The surface this nanobody covers, on an IrrE N-terminal-like domain-containing protein from Drulisvirus, is a largely hydrophobic strand bordered by loops and helices that carry both charged and aromatic side chains.

Target sequence: MKAKHIKVTVPIYGTEMFITSEEEECTRLAKKHCGVRVGHEDYCANGMVVYANDTQIIWLPARASLRTIAHECTHIAMNMCHYKGMLIDTNNQEPFTYLMGYLVYEVERAHKRLNNDN

Starting nanobody: QVQLQESGGGLVQPGGSLRLSCAASGRTFSDSDMGWFRQAPGKGREFVASISAGGGSTDYTDSVKGRFTISRDNAKNTMYLQMNNLKPEDTATYYCARKVYLIKGGQREELYHWGQGTQVTVSS

This is the structural model for those sequences.
Amino acid sequence: MKAKHIKVTVPIYGTEMFITSEEEECTRLAKKHCGVRVGHEDYCANGMVVYANDTQIIWLPARASLRTIAHECTHIAMNMCHYKGMLIDTNNQEPFTYLMGYLVYEVERAHKRLNNDN
Amino acid sequence: QVQLQESGGGLVQPGGSLRLSCAASGRTFSDSDMGWFRQAPGKGREFVASISAGGGSTDYTDSVKGRFTISRDNAKNTMYLQMNNLKPEDTATYYCARKVYLIKGGQREELYHWGQGTQVTVSS
């Protein structure tokens, strides 16, 4: 039985990420966790993030490249910094760069599992 | 599913006051920008007031400035709208709203998580 999404809770930050490659599942998650409707027209992009506070819903089509994954993870990291009140500071870059490394690793791993889970 | 539930509506005479409340079920309230919208019969929803996540920034539509006050109590996951000197033109269904964001194709869109609505009727 194939999972429709993967949930990742980001350590320390507590942010809940929901990763899916299925449009219907992304629509369901957006309604369930954020109370909003995502329309069919929204899925013509290469990837999408829906978010409110500690909830990040990431839709990545099966064909999404590592470039796309990194792009969406950058949105997620910036959303997390803003909402947690964390400054992105060029004189202290490592908190942001470690967060990015974690997000790209976990999201890519989840995307592979969602699309190669046989 | 996170839900927003409005309360405090009712029937009031012109010049009267009401206090609306919006309670969130769950734990996502305190870090969201929130607002009140209203919808009179046969019209679209219109913006009334907004308050930032921390409560430090508020905004109001011109027709309610000086009469309505938005506030929030994040410990109680509740937002309020104090409505004073009510006028018949204020008659509407009032909706609590939580701002949600969608990012696609390099663009960020604002979406709203709507409550169920509460009726406010101002009439003699």
């Amino acid at each position: 039985m194939k999972a429709k999404h993967i949930k990742v809770t980001v350590p320390i930050y507590g942010t809940e990420m929901f990763i899916t490659s299925e449009e219907e599942e992304c629509t369901r998650l957006a309604k369930k966790h954020c109370g909003v409707r995502v329309g069919h027209e929204d899925y013509c992009a290469n990837g999408m993030v829906v978010y409110a506070n500690d909830t990040q819903i990431i839709w990545l089509p099966a064909r999404a490249s590592l470039r796309t994954i990194a792009h969406e993870c950058t949105h997620i990291a910036m959303n997390m910094c803003h909402y947690k009140g964390m400054l992105i500071d060029t004189n202290n870059q490592e908190p942001f760069t470690y967060l990015m490394g974690y997000l790209v690793y976990e999201v890519e791993r989840a995307h592979k599992r969602l699309n190669n889970d046989n | 599913q996170v839900q927003l539930q409005e309360s405090g509506g009712g029937l009031v005479q012109p010049g009267g006051s009401l206090r609306l409340s919006c309670a969130a079920s769950g734990r996502t309230f305190s870090d969201s920008d929130m607002g009140w919208f209203r919808q009179a019969p046969g019209k679209g929803r219109e913006f009334v007031a907004s308050i930032s996540a921390g409560g430090g920034s508020t905004d109001y539509t011109d027709s309610v400035k000086g009469r309505f006050t938005i506030s929030r109590d994040n410990a109680k996951n509740t937002m309020y709208l104090q409505m004073n000197n009510l006028k018949p033109e204020d008659t509407a269904t009032y909706y609590c709203a939580r701002k949600v964001y969608l990012i696609k194709g390099g663009q960020r869109e604002e979406l709203y998580h709507w409550g169920q609505g509460t009726q406010v009727t101002v009439s003699s």

All structures and outcomes here are computed predictions, untested by experiment. Numbering runs sequentially along each chain rather than following an antibody scheme.

At the start, the binder's third variable loop, CDR3, pairs its backbone with the target's strand at Val49 and Tyr51, while CDR1 lies beside target Asn53. Each round makes swaps in the binder, working from the best design so far.

## Round 1

Problem: How does the variant with p.Ile103Val and p.Lys104Tyr bind compared with the starting design?

Solution: It is predicted to bind far more weakly and is dropped. Binder Ile103 rests against target Tyr51 and His75, and binder Lys104 forms a salt bridge with target Asp42. Valine is shorter and tyrosine uncharged, so either could hurt, but the variant cannot be placed reliably on the target.

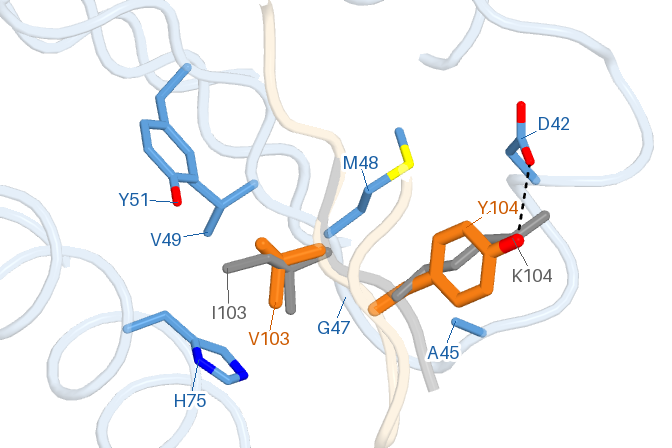
The swaps p.Ile103Val and p.Lys104Tyr near target Asp42, Tyr51 and His75, with old side chains gray, new ones orange and target residues blue. Each close-up shows one of several predicted models, with close polar atoms joined by dashes; the description keeps to bonds found in a majority of the models.

## Round 2

Problem: What is the call on p.Ile103Leu with p.Lys104Met: keep, cut or indifferent?

Solution: Cut; predicted binding worsens. Binder Leu103 retains isoleucine's contacts. Binder Met104 lies against target Asp42, Ala45 and Met48 but cannot form the salt bridge, a plausible source of the decline.

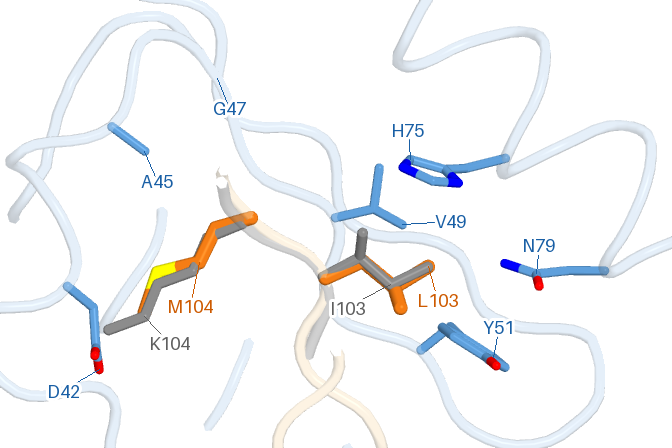
The swaps p.Ile103Leu and p.Lys104Met near target Asp42, Ala45 and Tyr51.

## Round 3

Problem: Do p.Ser32Thr and p.Val100Ile leave binding intact?

Solution: No, they severely impair predicted binding and are dropped. Binder Ser32 hydrogen-bonds to target Asn53, and binder Val100 touches target Cys34 and Val36. Each swap adds a carbon, which might crowd either site, though no dependable structure emerges to show it.

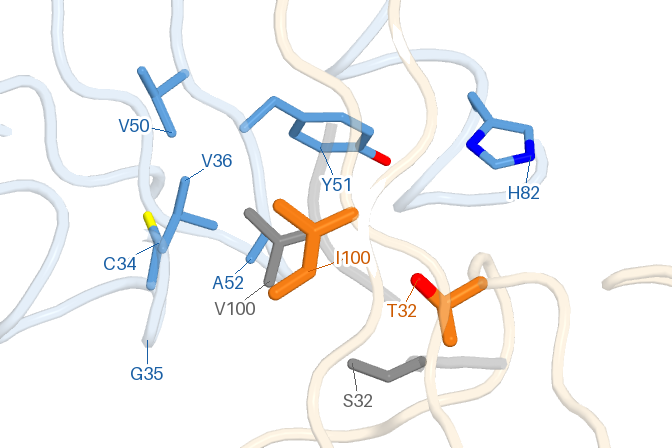
The swaps p.Ser32Thr and p.Val100Ile near target Cys34, Val36 and Ala52.

## Round 4

Problem: How do p.Tyr101Phe and p.Leu102Tyr affect affinity?

Solution: Predicted affinity falls sharply, and neither is kept. Binder Tyr101 lies along target Tyr51, while binder Leu102 nestles among target Val38, Met48 and Val50. A bulky ring with a polar tip may suit that greasy patch poorly, but the new contacts cannot be modelled with confidence.

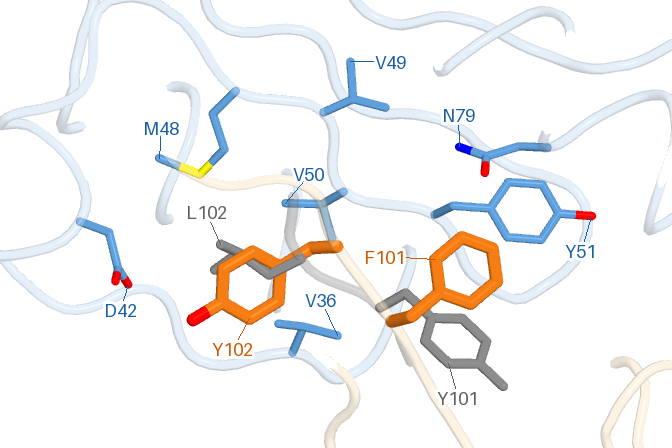
The swaps p.Tyr101Phe and p.Leu102Tyr near target Met48, Val50 and Tyr51.

## Round 5

Problem: How does the variant with p.Asp31Tyr and p.Tyr101Ile compare with the best design so far?

Solution: It is predicted to bind about as well and is not adopted. Binder Tyr31 adds a backbone hydrogen bond to target Asn53 and reaches target Asp54, while binder Ile101 still pairs with target Tyr51. Binder Leu102 and Ile103 lose some packing, so gains and losses may cancel.

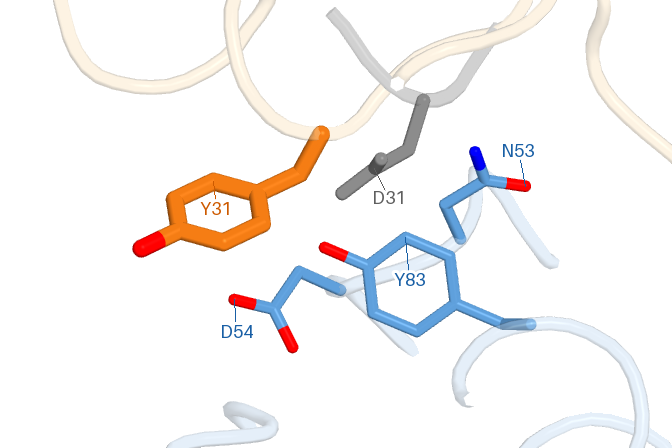
The swap p.Asp31Tyr near target Asn53, Asp54 and Tyr83.

## Round 6

Problem: Keep, cut or indifferent for p.Ser32Tyr with p.Lys104Tyr?

Solution: Cut; predicted binding worsens greatly, leaving no trustworthy bound structure. One swap puts a large ring where a small serine bonds to target Asn53, and the other removes the charge facing target Asp42. Either could be responsible.

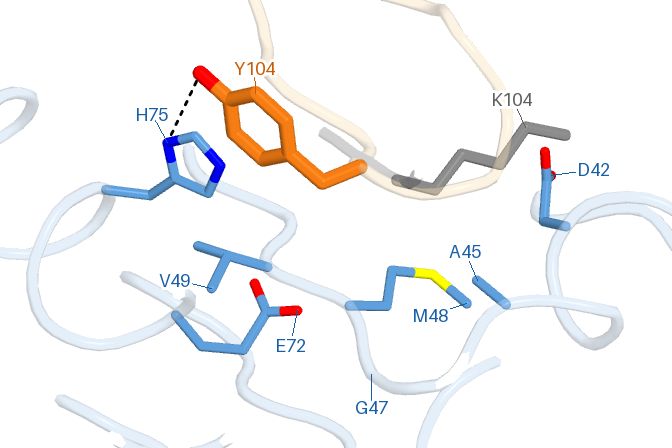
The swap p.Lys104Tyr near target Asp42, Ala45 and Met48.

## Round 7

Problem: Does binding survive p.Gly54Val and p.Gly105Asn?

Solution: Yes, it is predicted to improve, and both are carried forward. The glycines offer the target little contact. Now binder Val54, in CDR2, leans on target His82 and Tyr83, while binder Asn105 hydrogen-bonds to the backbone of target Cys44 and touches target Ala45. Both may help by engaging more surface.

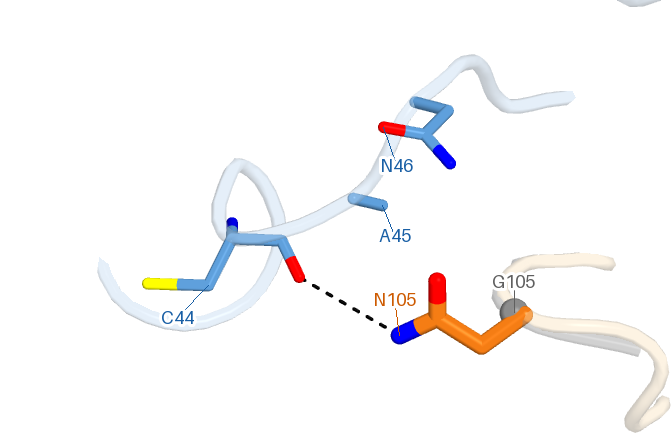
The swap p.Gly105Asn near target Cys44, Ala45 and Asn46.

## Round 8

Problem: What do p.Ser32Leu and p.Tyr101Gln do to affinity?

Solution: Computed affinity drops steeply, and both are discarded. Binder Ser32 only grazes target Ala52 and Asn53 at this stage, yet there may be no room for leucine. Glutamine may also cover target Tyr51 less well than tyrosine does. The modelled complex is too uncertain to tell.

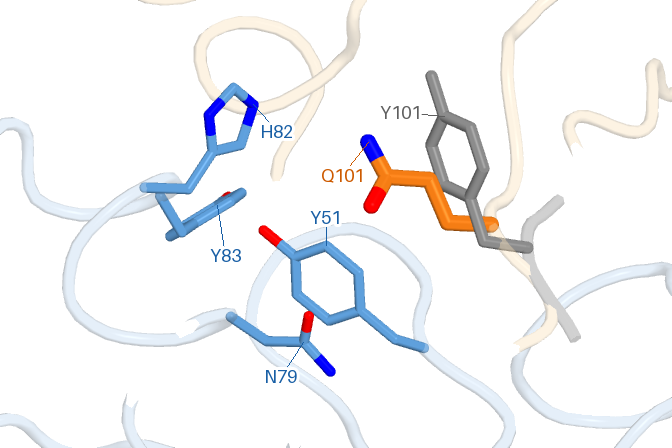
The swap p.Tyr101Gln near target Tyr51, His82 and Tyr83.

## Round 9

Problem: With p.Ala53Leu and p.Val100Ile, how does binding compare with the best design so far?

Solution: It is predicted to be much the same, so neither stays. Binder Leu53 keeps alanine's contact with target Tyr83 and adds target Asn53. Binder Ile100 holds target Cys34 and Val36 but loses target Ala52. This apparent tolerance of isoleucine points suspicion in round 3 toward p.Ser32Thr.

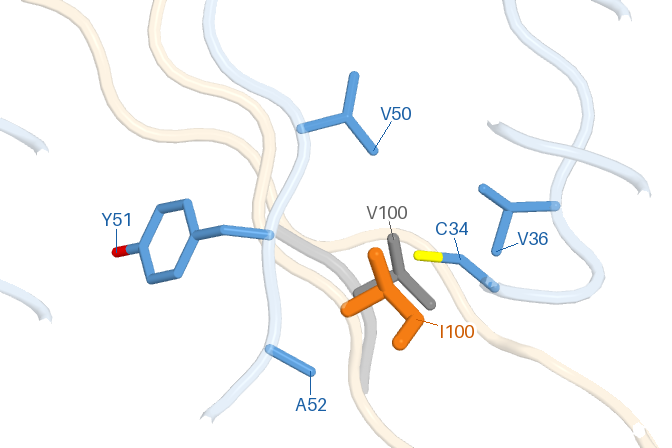
The swap p.Val100Ile near target Cys34, Val36 and Ala52.

## Round 10

Problem: Are p.Ser30Val and p.Glu109Lys a keep, a cut or indifferent?

Solution: Keep both; predicted binding improves. Binder Glu109 holds a negative charge near the equally negative target Asp42, and lysine turns that repulsion into a salt bridge. Binder position 30 makes no lasting contact before or after, so the charge reversal is the likelier cause, though it is not tested alone.

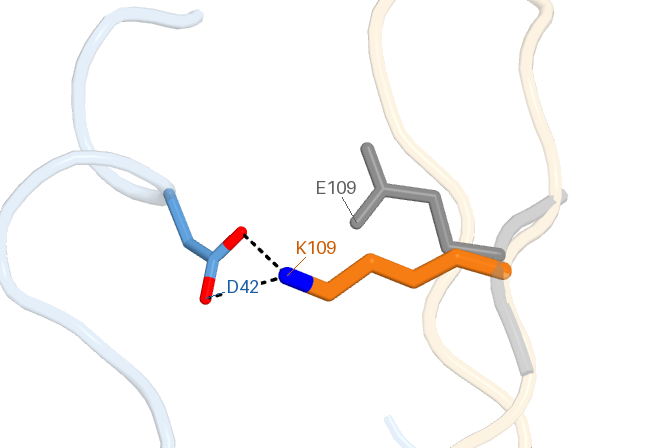
The swap p.Glu109Lys near target Asp42.

## Round 11

Problem: Does p.Ala53Gly leave binding intact?

Solution: Yes, it improves predicted binding and is kept. Binder position 53 gives up its contact with target Tyr83, which hardly explains a gain. Elsewhere, binder Asp31 meets that tyrosine while losing its hydrogen bonds to target Asn53, and binder Val2 and Ser32 bond to the backbones of target Lys32 and Ala52, respectively. Glycine may let the binder settle differently.

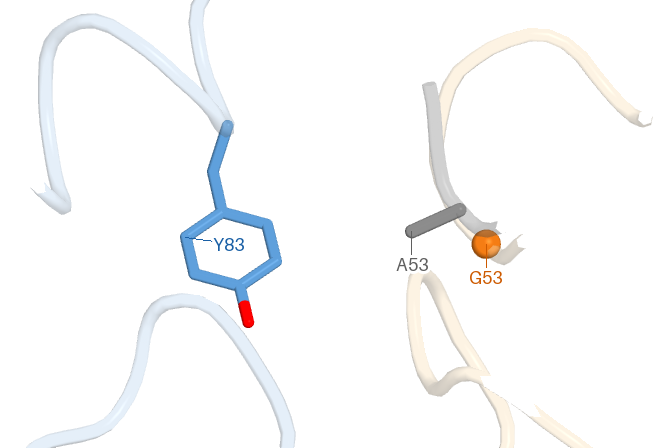
The swap p.Ala53Gly near target Tyr83.

## Round 12

Problem: What is the effect of p.Asp33Ile and p.Ile103Val on affinity?

Solution: Predicted affinity decreases greatly, and both are dropped. Binder Val103 keeps the backbone bond to target Val49 but no longer reaches target Tyr51, and binder position 33 loses a faint contact with target Ala52. As in round 1, valine may be too short, but neither round isolates it.

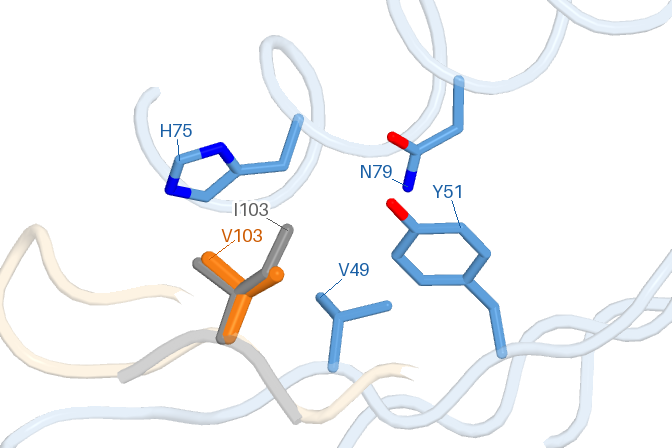
The swap p.Ile103Val near target Val49, Tyr51 and His75.

## Round 13

Problem: How does the variant with p.Asp31Leu and p.Tyr101Phe bind relative to the best design so far?

Solution: It is expected to bind about equally and is set aside. Binder Leu31 touches target Tyr83 as aspartate does, and binder Phe101 preserves the backbone bond and packing with target Tyr51. The missing hydroxyl seems dispensable, which implicates p.Leu102Tyr in round 4.

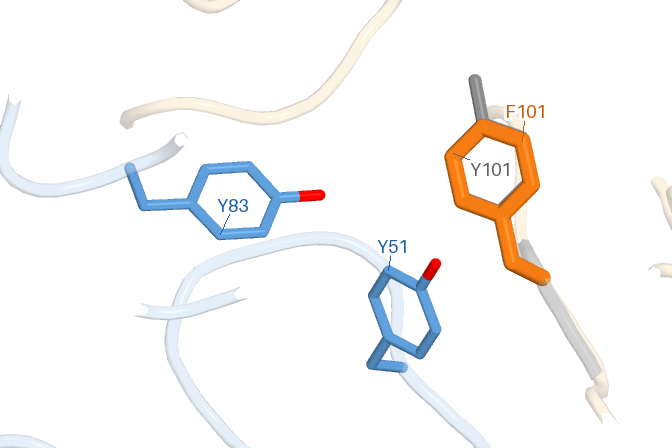
The swap p.Tyr101Phe near target Tyr51 and Tyr83.

## Round 14

Problem: What is the call on p.Leu102Phe: keep, cut or indifferent?

Solution: Cut; predicted binding is far worse, with no convincing placement on the target. Binder Leu102 fits among target Val38, Asp42, Met48 and Val50. Phenylalanine is also hydrophobic, so this lone swap suggests that the site selects for size and shape.

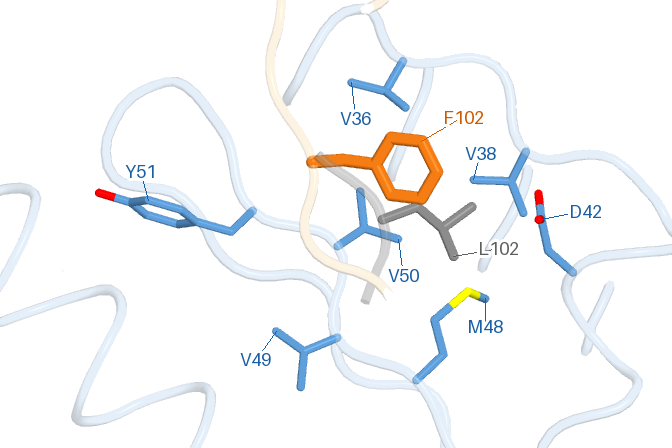
The swap p.Leu102Phe near target Val38, Met48 and Val50.

## Round 15

Problem: Is binding preserved with p.Leu102Tyr and p.Lys104Arg?

Solution: No, it is predicted to suffer badly, and neither is kept. Arginine could in principle maintain lysine's salt bridge to target Asp42, whereas tyrosine again brings a ring to leucine's site beside target Met48 and Val50. The ring is the stronger suspect, although no reliable structure confirms this.

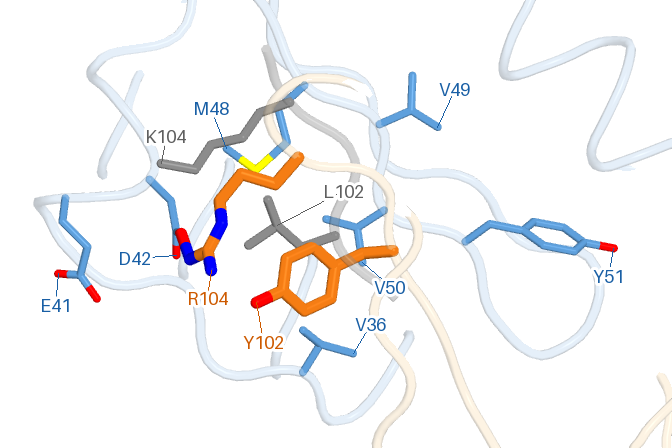
The swaps p.Leu102Tyr and p.Lys104Arg near target Asp42, Met48 and Val50.

## Round 16

Problem: How does affinity respond to p.Thr28Tyr and p.Asp31Gly?

Solution: Predicted affinity increases, and both are carried forward. Binder Thr28 merely brushes target Asn53, whereas tyrosine lies against target His33 and hydrogen-bonds to it. Binder Gly31 trades packing on target Tyr83 for light contacts. The ring's reach may supply the gain, perhaps helped by a more flexible loop.

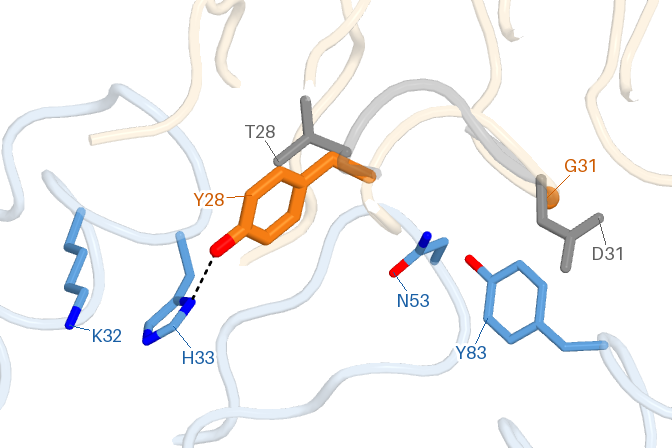
The swaps p.Thr28Tyr and p.Asp31Gly near target His33, Asn53 and Tyr83.

## Round 17

Problem: How does the variant with p.Lys99Gly and p.Val100Phe bind compared with the best design so far?

Solution: It is predicted to bind much more weakly and is dropped. Binder Phe100 gains target Ala52 but loses target Cys34, and binder Val2 loses its backbone bond to target Lys32, despite new CDR1 hydrogen bonds nearby. Binder position 99 skims target Ala52 either way. The ring may displace the binder, or glycine may loosen CDR3.

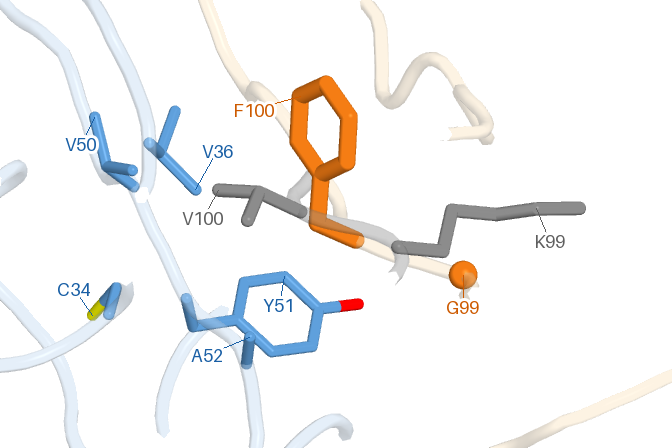
The swaps p.Lys99Gly and p.Val100Phe near target Cys34, Val36 and Ala52.

## What the target wants

The overall best is the round 16 design, predicted to bind far better than the start. It carries p.Thr28Tyr, p.Ser30Val, p.Asp31Gly, p.Ala53Gly, p.Gly54Val, p.Gly105Asn and p.Glu109Lys.

Final nanobody: QVQLQESGGGLVQPGGSLRLSCAASGRYFVGSDMGWFRQAPGKGREFVASISGVGGSTDYTDSVKGRFTISRDNAKNTMYLQMNNLKPEDTATYYCARKVYLIKNGQRKELYHWGQGTQVTVSS

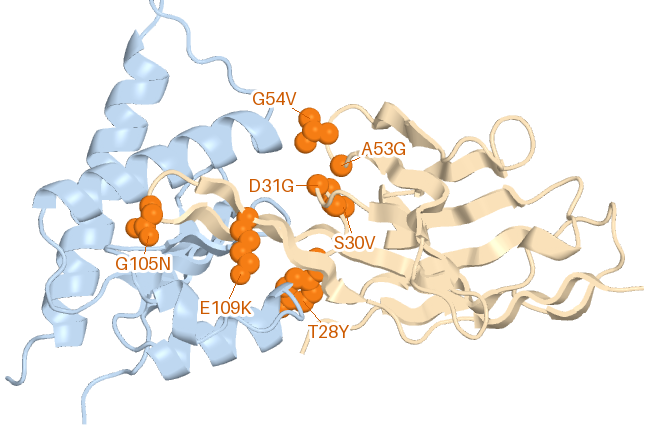
The whole final complex, with the target pale blue, the binder pale orange and side chains that differ from the start as orange spheres.

The predictions favor a CDR3 that pairs its backbone with target Val49 and Tyr51 and presents aliphatic side chains of fitting size: valine or perhaps isoleucine at binder position 100, leucine at 102 and isoleucine at 103. Binder position 101 appears to accept tyrosine, phenylalanine or isoleucine. Positive charge is favored around target Asp42, supplied by binder Lys104 and Lys109.

Around this core, the predictions favor binder Gly53 and, on the evidence of paired swaps, side chains that extend the interface: binder Tyr28 against target His33, binder Val54 against target His82 and Tyr83, and binder Asn105 bonding to target Cys44.

The clearest thing to avoid is an aromatic ring at binder position 102. Paired swaps also argue against enlarging binder Ser32, shortening Ile103, removing the charge of Lys104, or combining glycine at 99 with phenylalanine at 100.